# Reshaping a minibinder's interface with FliS

The target is the flagellar secretion chaperone FliS from a Gammaproteobacteria bacterium. All structures and binding effects described here are computed, not measured.

Target sequence: MINPIEAYSTMSEGQDLTPYEAVQVLLDGALEYTSAAIVAQKENNPAGRGEAVDTTLTIIGLLQDSLDRETGGELAQNLNALYDYMTRRLAHVALDKTSGTLEEVQALVVQIRDAWAQIDPAKEPAAL

Starting binder: LELFKRKAKEEPEEVLKLLAESILENIYEKIRKKGPDSPLGRYVFRVLKEKRGVTYEEFLKLV

Computed backbone of the complex, before any changes:
Amino acid sequence: MINPIEAYSTMSEGQDLTPYEAVQVLLDGALEYTSAAIVAQKENNPAGRGEAVDTTLTIIGLLQDSLDRETGGELAQNLNALYDYMTRRLAHVALDKTSGTLEEVQALVVQIRDAWAQIDPAKEPAAL
Amino acid sequence: LELFKRKAKEEPEEVLKLLAESILENIYEKIRKKGPDSPLGRYVFRVLKEKRGVTYEEFLKLV
Repeated sequence: MINPIEAYSTMSEGQDLTPYEAVQVLLDGALEYTSAAIVAQKENNPAGRGEAVDTTLTIIGLLQDSLDRETGGELAQNLNALYDYMTRRLAHVALDKTSGTLEEVQALVVQIRDAWAQIDPAKEPAAL
Repeated sequence: LELFKRKAKEEPEEVLKLLAESILENIYEKIRKKGPDSPLGRYVFRVLKEKRGVTYEEFLKLV
């Protein structure tokens, strides 16, 4: 049985994600749900694909909505266009008999996630 | 995509500010709107449980 006082102390000290972790969590989730959509597509399960794609679109939308396009310059515009591209590809996923559309989006998510992971400030606490 | 990769290496602080500044607030707002039992809500709860040991009751208080 979990000690209620310990659970509460953990909640009060470390229950929030850092902003870095929050982005990482969204990117990992996008990868997880595009992967689930690929499985559903290969199993001929359009309902499962739709649910997984809906979740993926929600995550991409959060990433896109969080961009400060007014002050972020070329980088913000470039990322916005990339997220918009992924959204358009997923919106037409039912037209693709293969898993190719889903795999294209998954590969983009992987590349974004990998580049983000290079900045991991949690892995650099020893830098003091 | 190549611009993002380059900026992540060369100007990591710029990339952090661009992507991360309001992201957590937006996540919780979305979960609040869709519900904690939504697929996004359940995913975020699983992550918080794994990383922080957050209970479901504690998760509900965050949102």

The binder is a helical miniprotein of 63 residues. Near its N-terminus, F4 rests against target L75, L79, I112 and A115, while V15, L16 and L19 gather around target W116. Its third helix lays I23 and I27 against target L26. In its fourth, Y43 hydrogen-bonds to the backbone of target V25 and G29, and R46 and R52 form salt bridges with target E32 and E21.

Each step modifies the best design so far, called the baseline. Residues belong to the binder unless labelled as the target's.

## Step 1: I27V/E58D

Computed binding is essentially unchanged, so the baseline stays. Valine, one carbon smaller than isoleucine, keeps target L26 but lets go of target A22. Position 58 only grazes target Q15 with either acid.

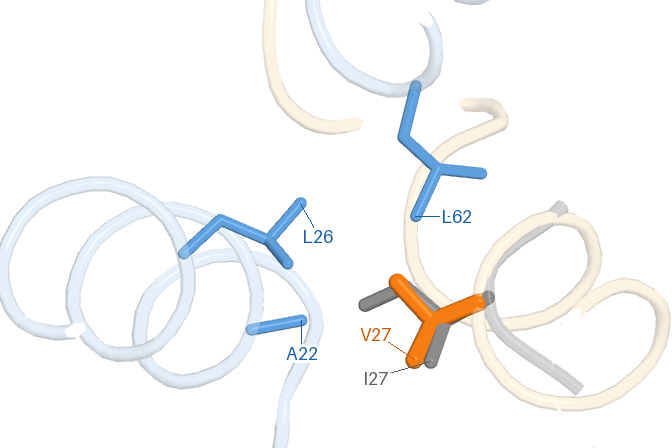
I27V beside target A22, L26 and L62, with the old side chain gray, the new one orange and the target's residues blue. In every panel, a dashed line is a polar contact in that particular model; a bond that most other predictions lack is treated as absent in the text.

## Step 2: R42N/Y43Q/R46N/E58L

Computed binding goes down sharply, and the variant cannot be placed reliably on the target. R42 and E58 have little contact to lose. The likelier causes are removing the Y43 ring, which lies across target V25, G29, E32 and Y33, and the R46 charge that pairs with target E32.

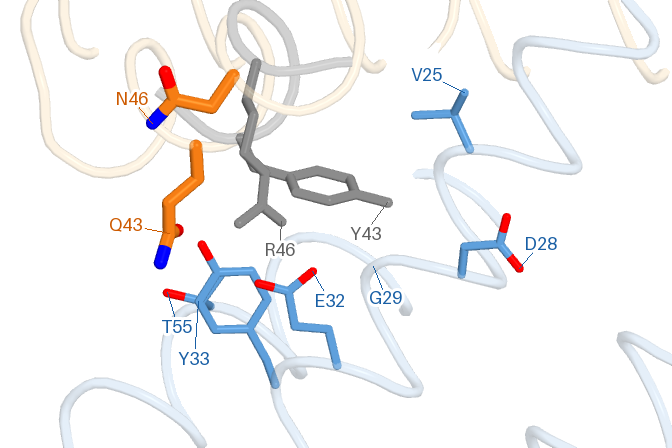
Y43Q/R46N overlaid on the baseline pose, near target V25, G29, E32 and Y33.

## Step 3: I27Y/R52Y/K61W

This set is predicted to be very harmful, leaving no trustworthy binding pose. Tyrosine may be too large for the place I27 fills against target A22 and L26, and at 52 it cannot form the salt bridge to target E21. K61 has no stable contact in the baseline.

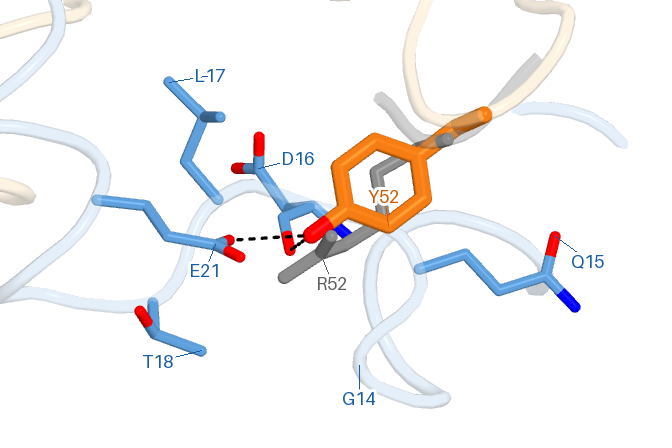
R52Y beside target Q15, D16 and E21.

## Step 4: L16F/A20I/P39L/V47I

The variant comes out ahead in the prediction and becomes the baseline. F16 gives up target W116, keeps target Y20 and I119, and extends to target K123, E124 and P125. Position 20 moves from target P19 to target S66 and D68, with a backbone hydrogen bond to the former. L39 adds target Y33 and E51 to proline's contact with target T55, while I47 stays on target V25. Larger nonpolar side chains probably help by covering more surface, though none is tested alone.

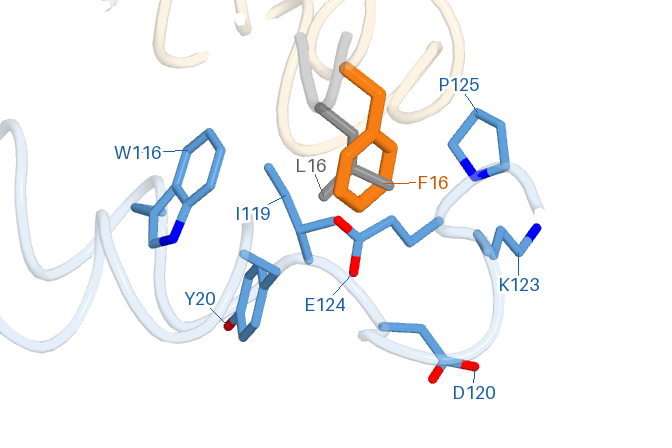
L16F among target Y20, I119, K123, E124 and P125.

## Step 5: K5A/L62R

This pair is predicted to strengthen binding and is carried forward. L62 has no lasting contact, whereas arginine forms a salt bridge with target D16 and a hydrogen bond to the backbone of target G14. These plausibly outweigh the hydrogen bond to target Q111 that is lost with K5. The alanine only brushes target A115.

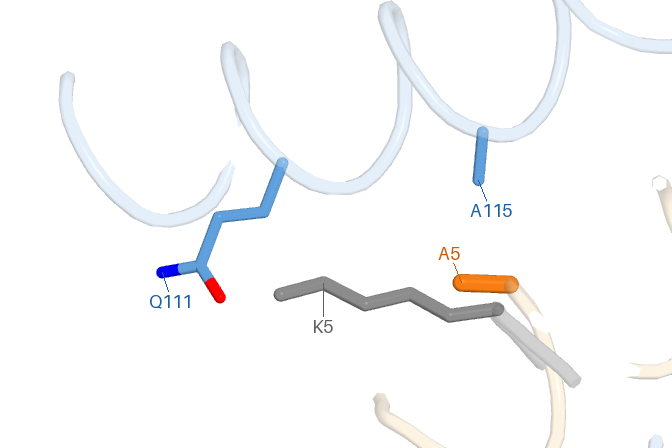
K5A near target Q111 and A115.

## Step 6: F4V/A8S/K34R/L39I

Computed binding drops steeply. Valine at 4 no longer reaches target I112 or W116, probably leaving a hydrophobic site underfilled. I39 loses target E51, and the unchanged F16 loses target K123, E124 and P125. R34 simply reproduces lysine's contacts, and a new hydrogen bond from S8 to the backbone of target A115 does not rescue the set.

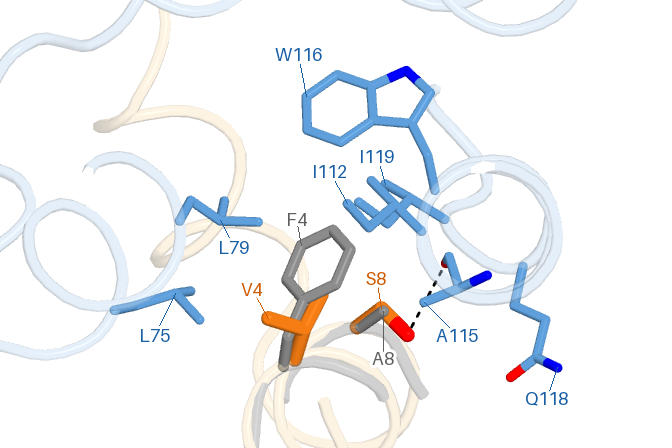
F4V/A8S beside target L75, L79, I112, A115 and W116.

## Step 7: P12Y/I27V/R46H

These substitutions are predicted to diminish binding. Y12 adds target I119, and V27 keeps the contacts isoleucine has in this baseline. Histidine, shorter than arginine and mostly uncharged, loses the salt bridge to target E32, and Y43 loses touch with that residue too. With I27V tolerated in step 1, R46H is a reasonable suspect.

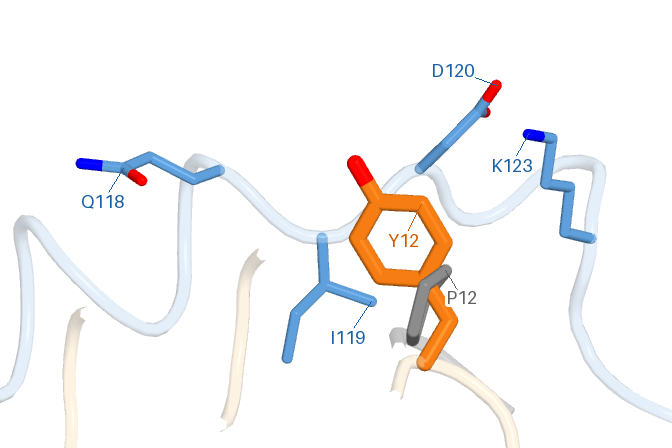
P12Y next to target I119 and K123.

## Step 8: L1M/K17G/R52Y/R62L

The variant comes out behind in the prediction. M1 preserves leucine's contacts, but G17 loses the backbone hydrogen bond to target T71. Y52 trades the salt bridge with target E21 for a hydrogen bond, and L62 gives up the one with target D16. Removing positive charge from this acidic patch may explain the decline.

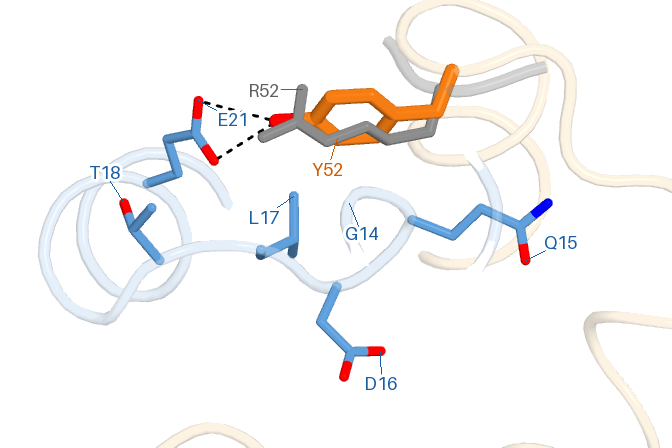
R52Y with target Q15, L17 and E21.

## Step 9: L1Y/E21Y/K30L/L40S

Predicted binding weakens greatly, and no dependable pose emerges. In the baseline, L1 sits against target L82, Q111 and I112, K30 against target T58 and L62, and L40 against target I59, while E21 is peripheral. Crowding at 1 or lost hydrophobic contact at 40 could be responsible.

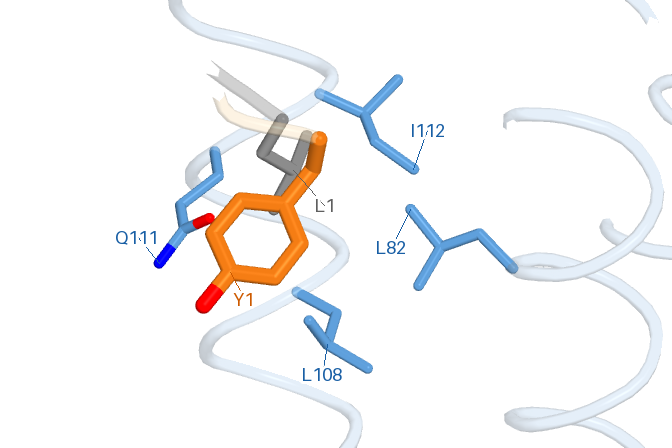
L1Y near target L82, Q111 and I112.

## Step 10: L3E/L24V/L48V

This trio is predicted to boost binding greatly and becomes the baseline. E3 leaves target L75, V24 keeps target D16 and L17, and V48 keeps target L17 while adding target M11. Elsewhere, F16 gains target L128, L18 gains target L79, and I27 regains target A22. Smaller side chains may let the binder settle closer, but the contacts do not fully explain so large a gain.

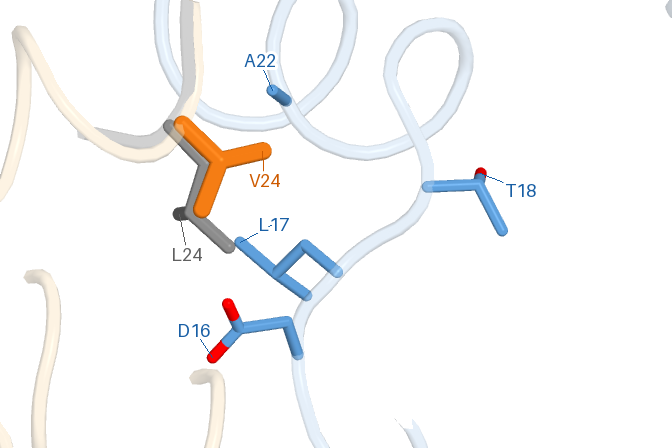
L24V beside target D16, L17 and A22.

## Step 11: F16H/I27Y/R52H

The set is predicted to be severely harmful, and the complex has no reliable arrangement. Histidine is more polar than F16, which spans target Y20, I119 and the stretch from K123 to L128, and it is a poor substitute for the R52 charge at target E21. I27Y again puts a ring against target A22 and L26.

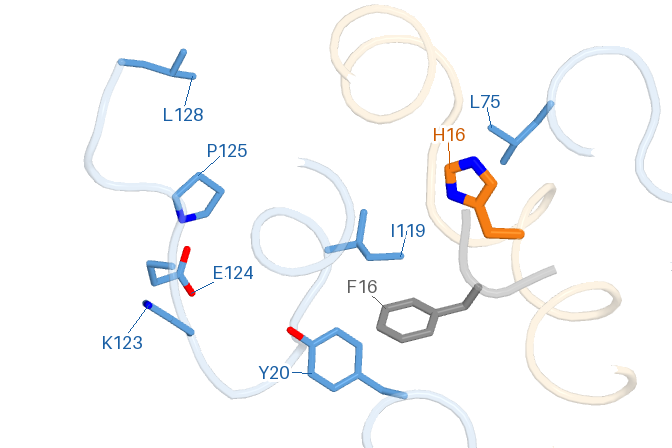
F16H among target Y20, I119, K123, P125 and L128.

## Step 12: A8W/K17R/R62M

Computed binding goes far down. A8 touches only target I119, while tryptophan spreads into the site F4 occupies, and F4 loses target A115 and W116. The rings appear to compete, so added contact need not mean a better fit. M62 also forfeits the salt bridge to target D16, although R17 retains the backbone bond to target T71.

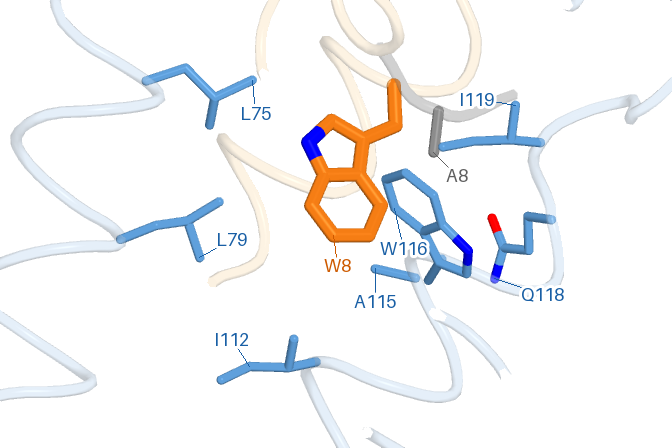
A8W against target L75, L79, I112, A115, W116 and I119.

## Step 13: L1R/A8M/I23Y

The variant falls far behind in the prediction, with no credible placement on FliS. Arginine brings charge to the largely nonpolar site of L1, and methionine may crowd F4. Tyrosine may overfill the space I23 takes among target P19, A22 and S66.

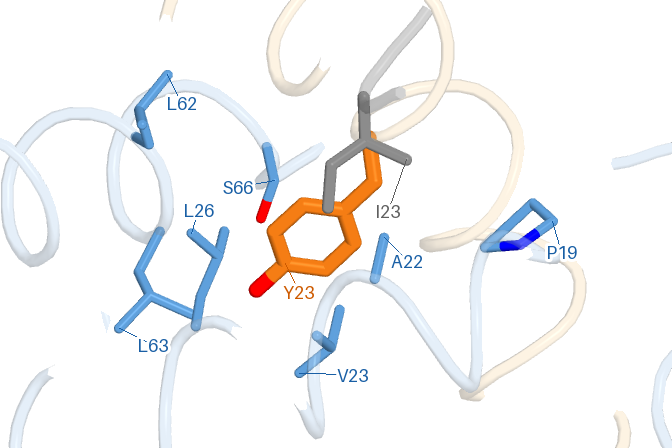
I23Y overlaid on the baseline pose, near target P19, A22 and S66.

## Step 14: I20P/V24L/R62K

These substitutions are predicted to weaken binding substantially. Proline has no amide hydrogen to donate, which may be why the backbone bond to target S66 disappears; contact with target D68 goes too. L24 touches the same residues as valine, and K62 keeps the salt bridge to target D16 while losing target M11.

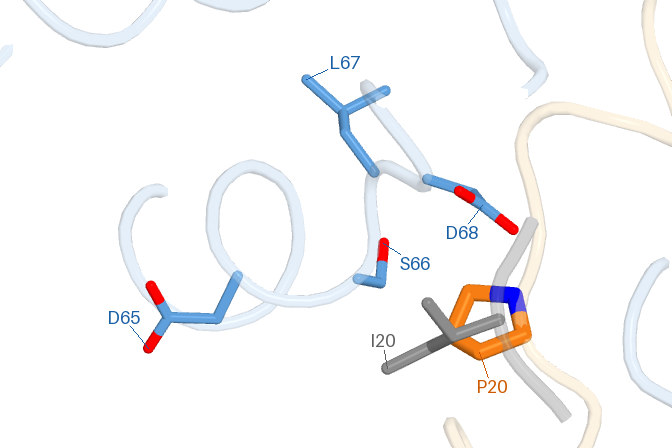
I20P beside target S66 and D68.

## Step 15: K9L/L19V/I20Y/Y28W

Computed binding falls heavily. Y20 keeps the backbone bond and adds target L67, W28 hydrogen-bonds to target D16, and position 9 stays marginal. However, the shorter V19 loses target P19 and L128, and its neighbours F16, K17 and L18 all shed contacts. This suggests that the segment fits less snugly.

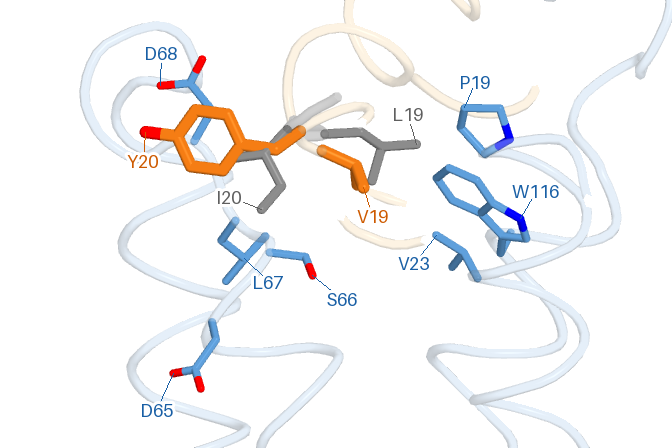
I20Y/L19V with target P19, V23, S66, L67, D68 and W116.

## Step 16: L1F/A5Y/I27F

The set is predicted to diminish binding drastically, and the binder's position becomes uncertain. Rings replace the aliphatic L1 and I27, as well as A5, which hardly meets the target. Every variant with a ring at 1 or 27 lacks a reliable pose, which suggests limited room, though other substitutions always come along.

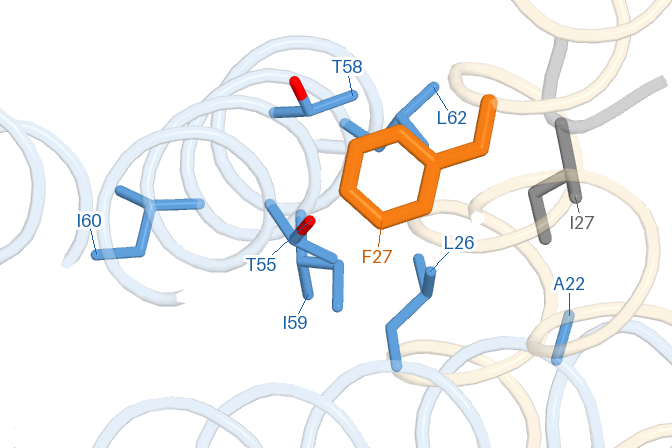
I27F overlaid on the baseline pose, near target A22, L26 and L62.

## Step 17: V24M/K30T/L40M

These changes are predicted to be harmless but bring no clear gain, so the baseline stays. M24 picks up target A22 as I27 loses it, T30 keeps target L62 but drops target T58, and M40 still meets target I59. Gains and losses seem to balance.

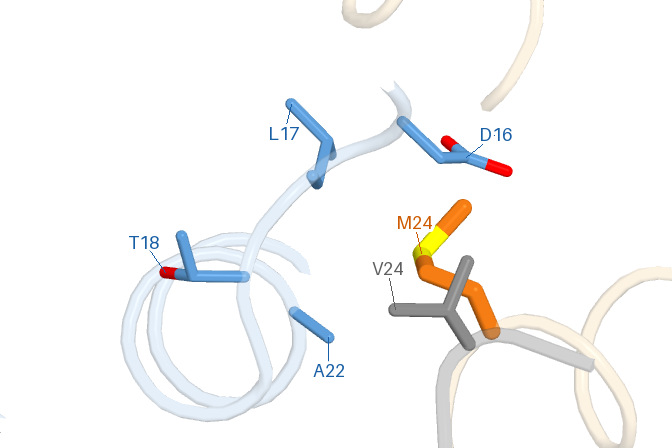
V24M beside target D16, L17 and A22.

## The resulting design

The best design comes from step 10 and carries L3E/K5A/L16F/A20I/L24V/P39L/V47I/L48V/L62R. It comes out far ahead of the start in the prediction, with a confidently modelled interface.

Final binder: LEEFARKAKEEPEEVFKLLIESIVENIYEKIRKKGPDSLLGRYVFRIVKEKRGVTYEEFLKRV

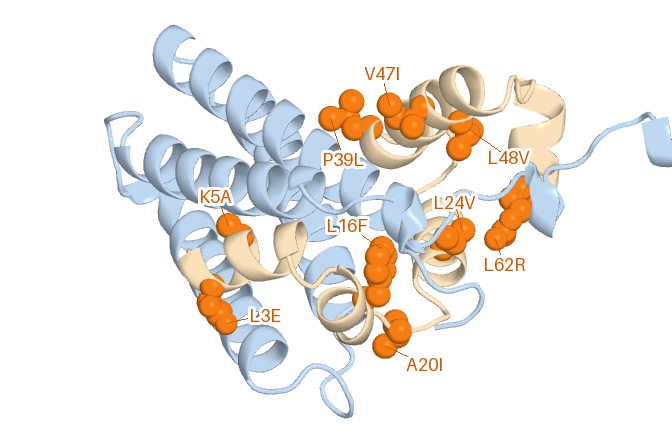
The final complex, with the target pale blue, the binder pale orange and side chains that differ from the start as orange spheres.

## What FliS wants from a binder

Because substitutions come in groups, each preference is an inference. The predictions favor phenylalanine at 4, against target L75, L79, I112 and W116, and at 16, reaching toward target P125. They favor aliphatic side chains at 1, 19, 23, 27 and 39, and a residue at 20 that can bond to the backbone of target S66. Valines at 24 and 48 suit the surface around target L17, although methionine is tolerated at 24.

On the polar side, the predictions favor Y43 against the backbone of target V25 and G29, with arginines at 46, 52 and 62 facing target E32, E21 and D16. They disfavor removing those charges, shrinking F4 or L19, enlarging A8, placing proline at 20, or putting rings at 1, 23 or 27.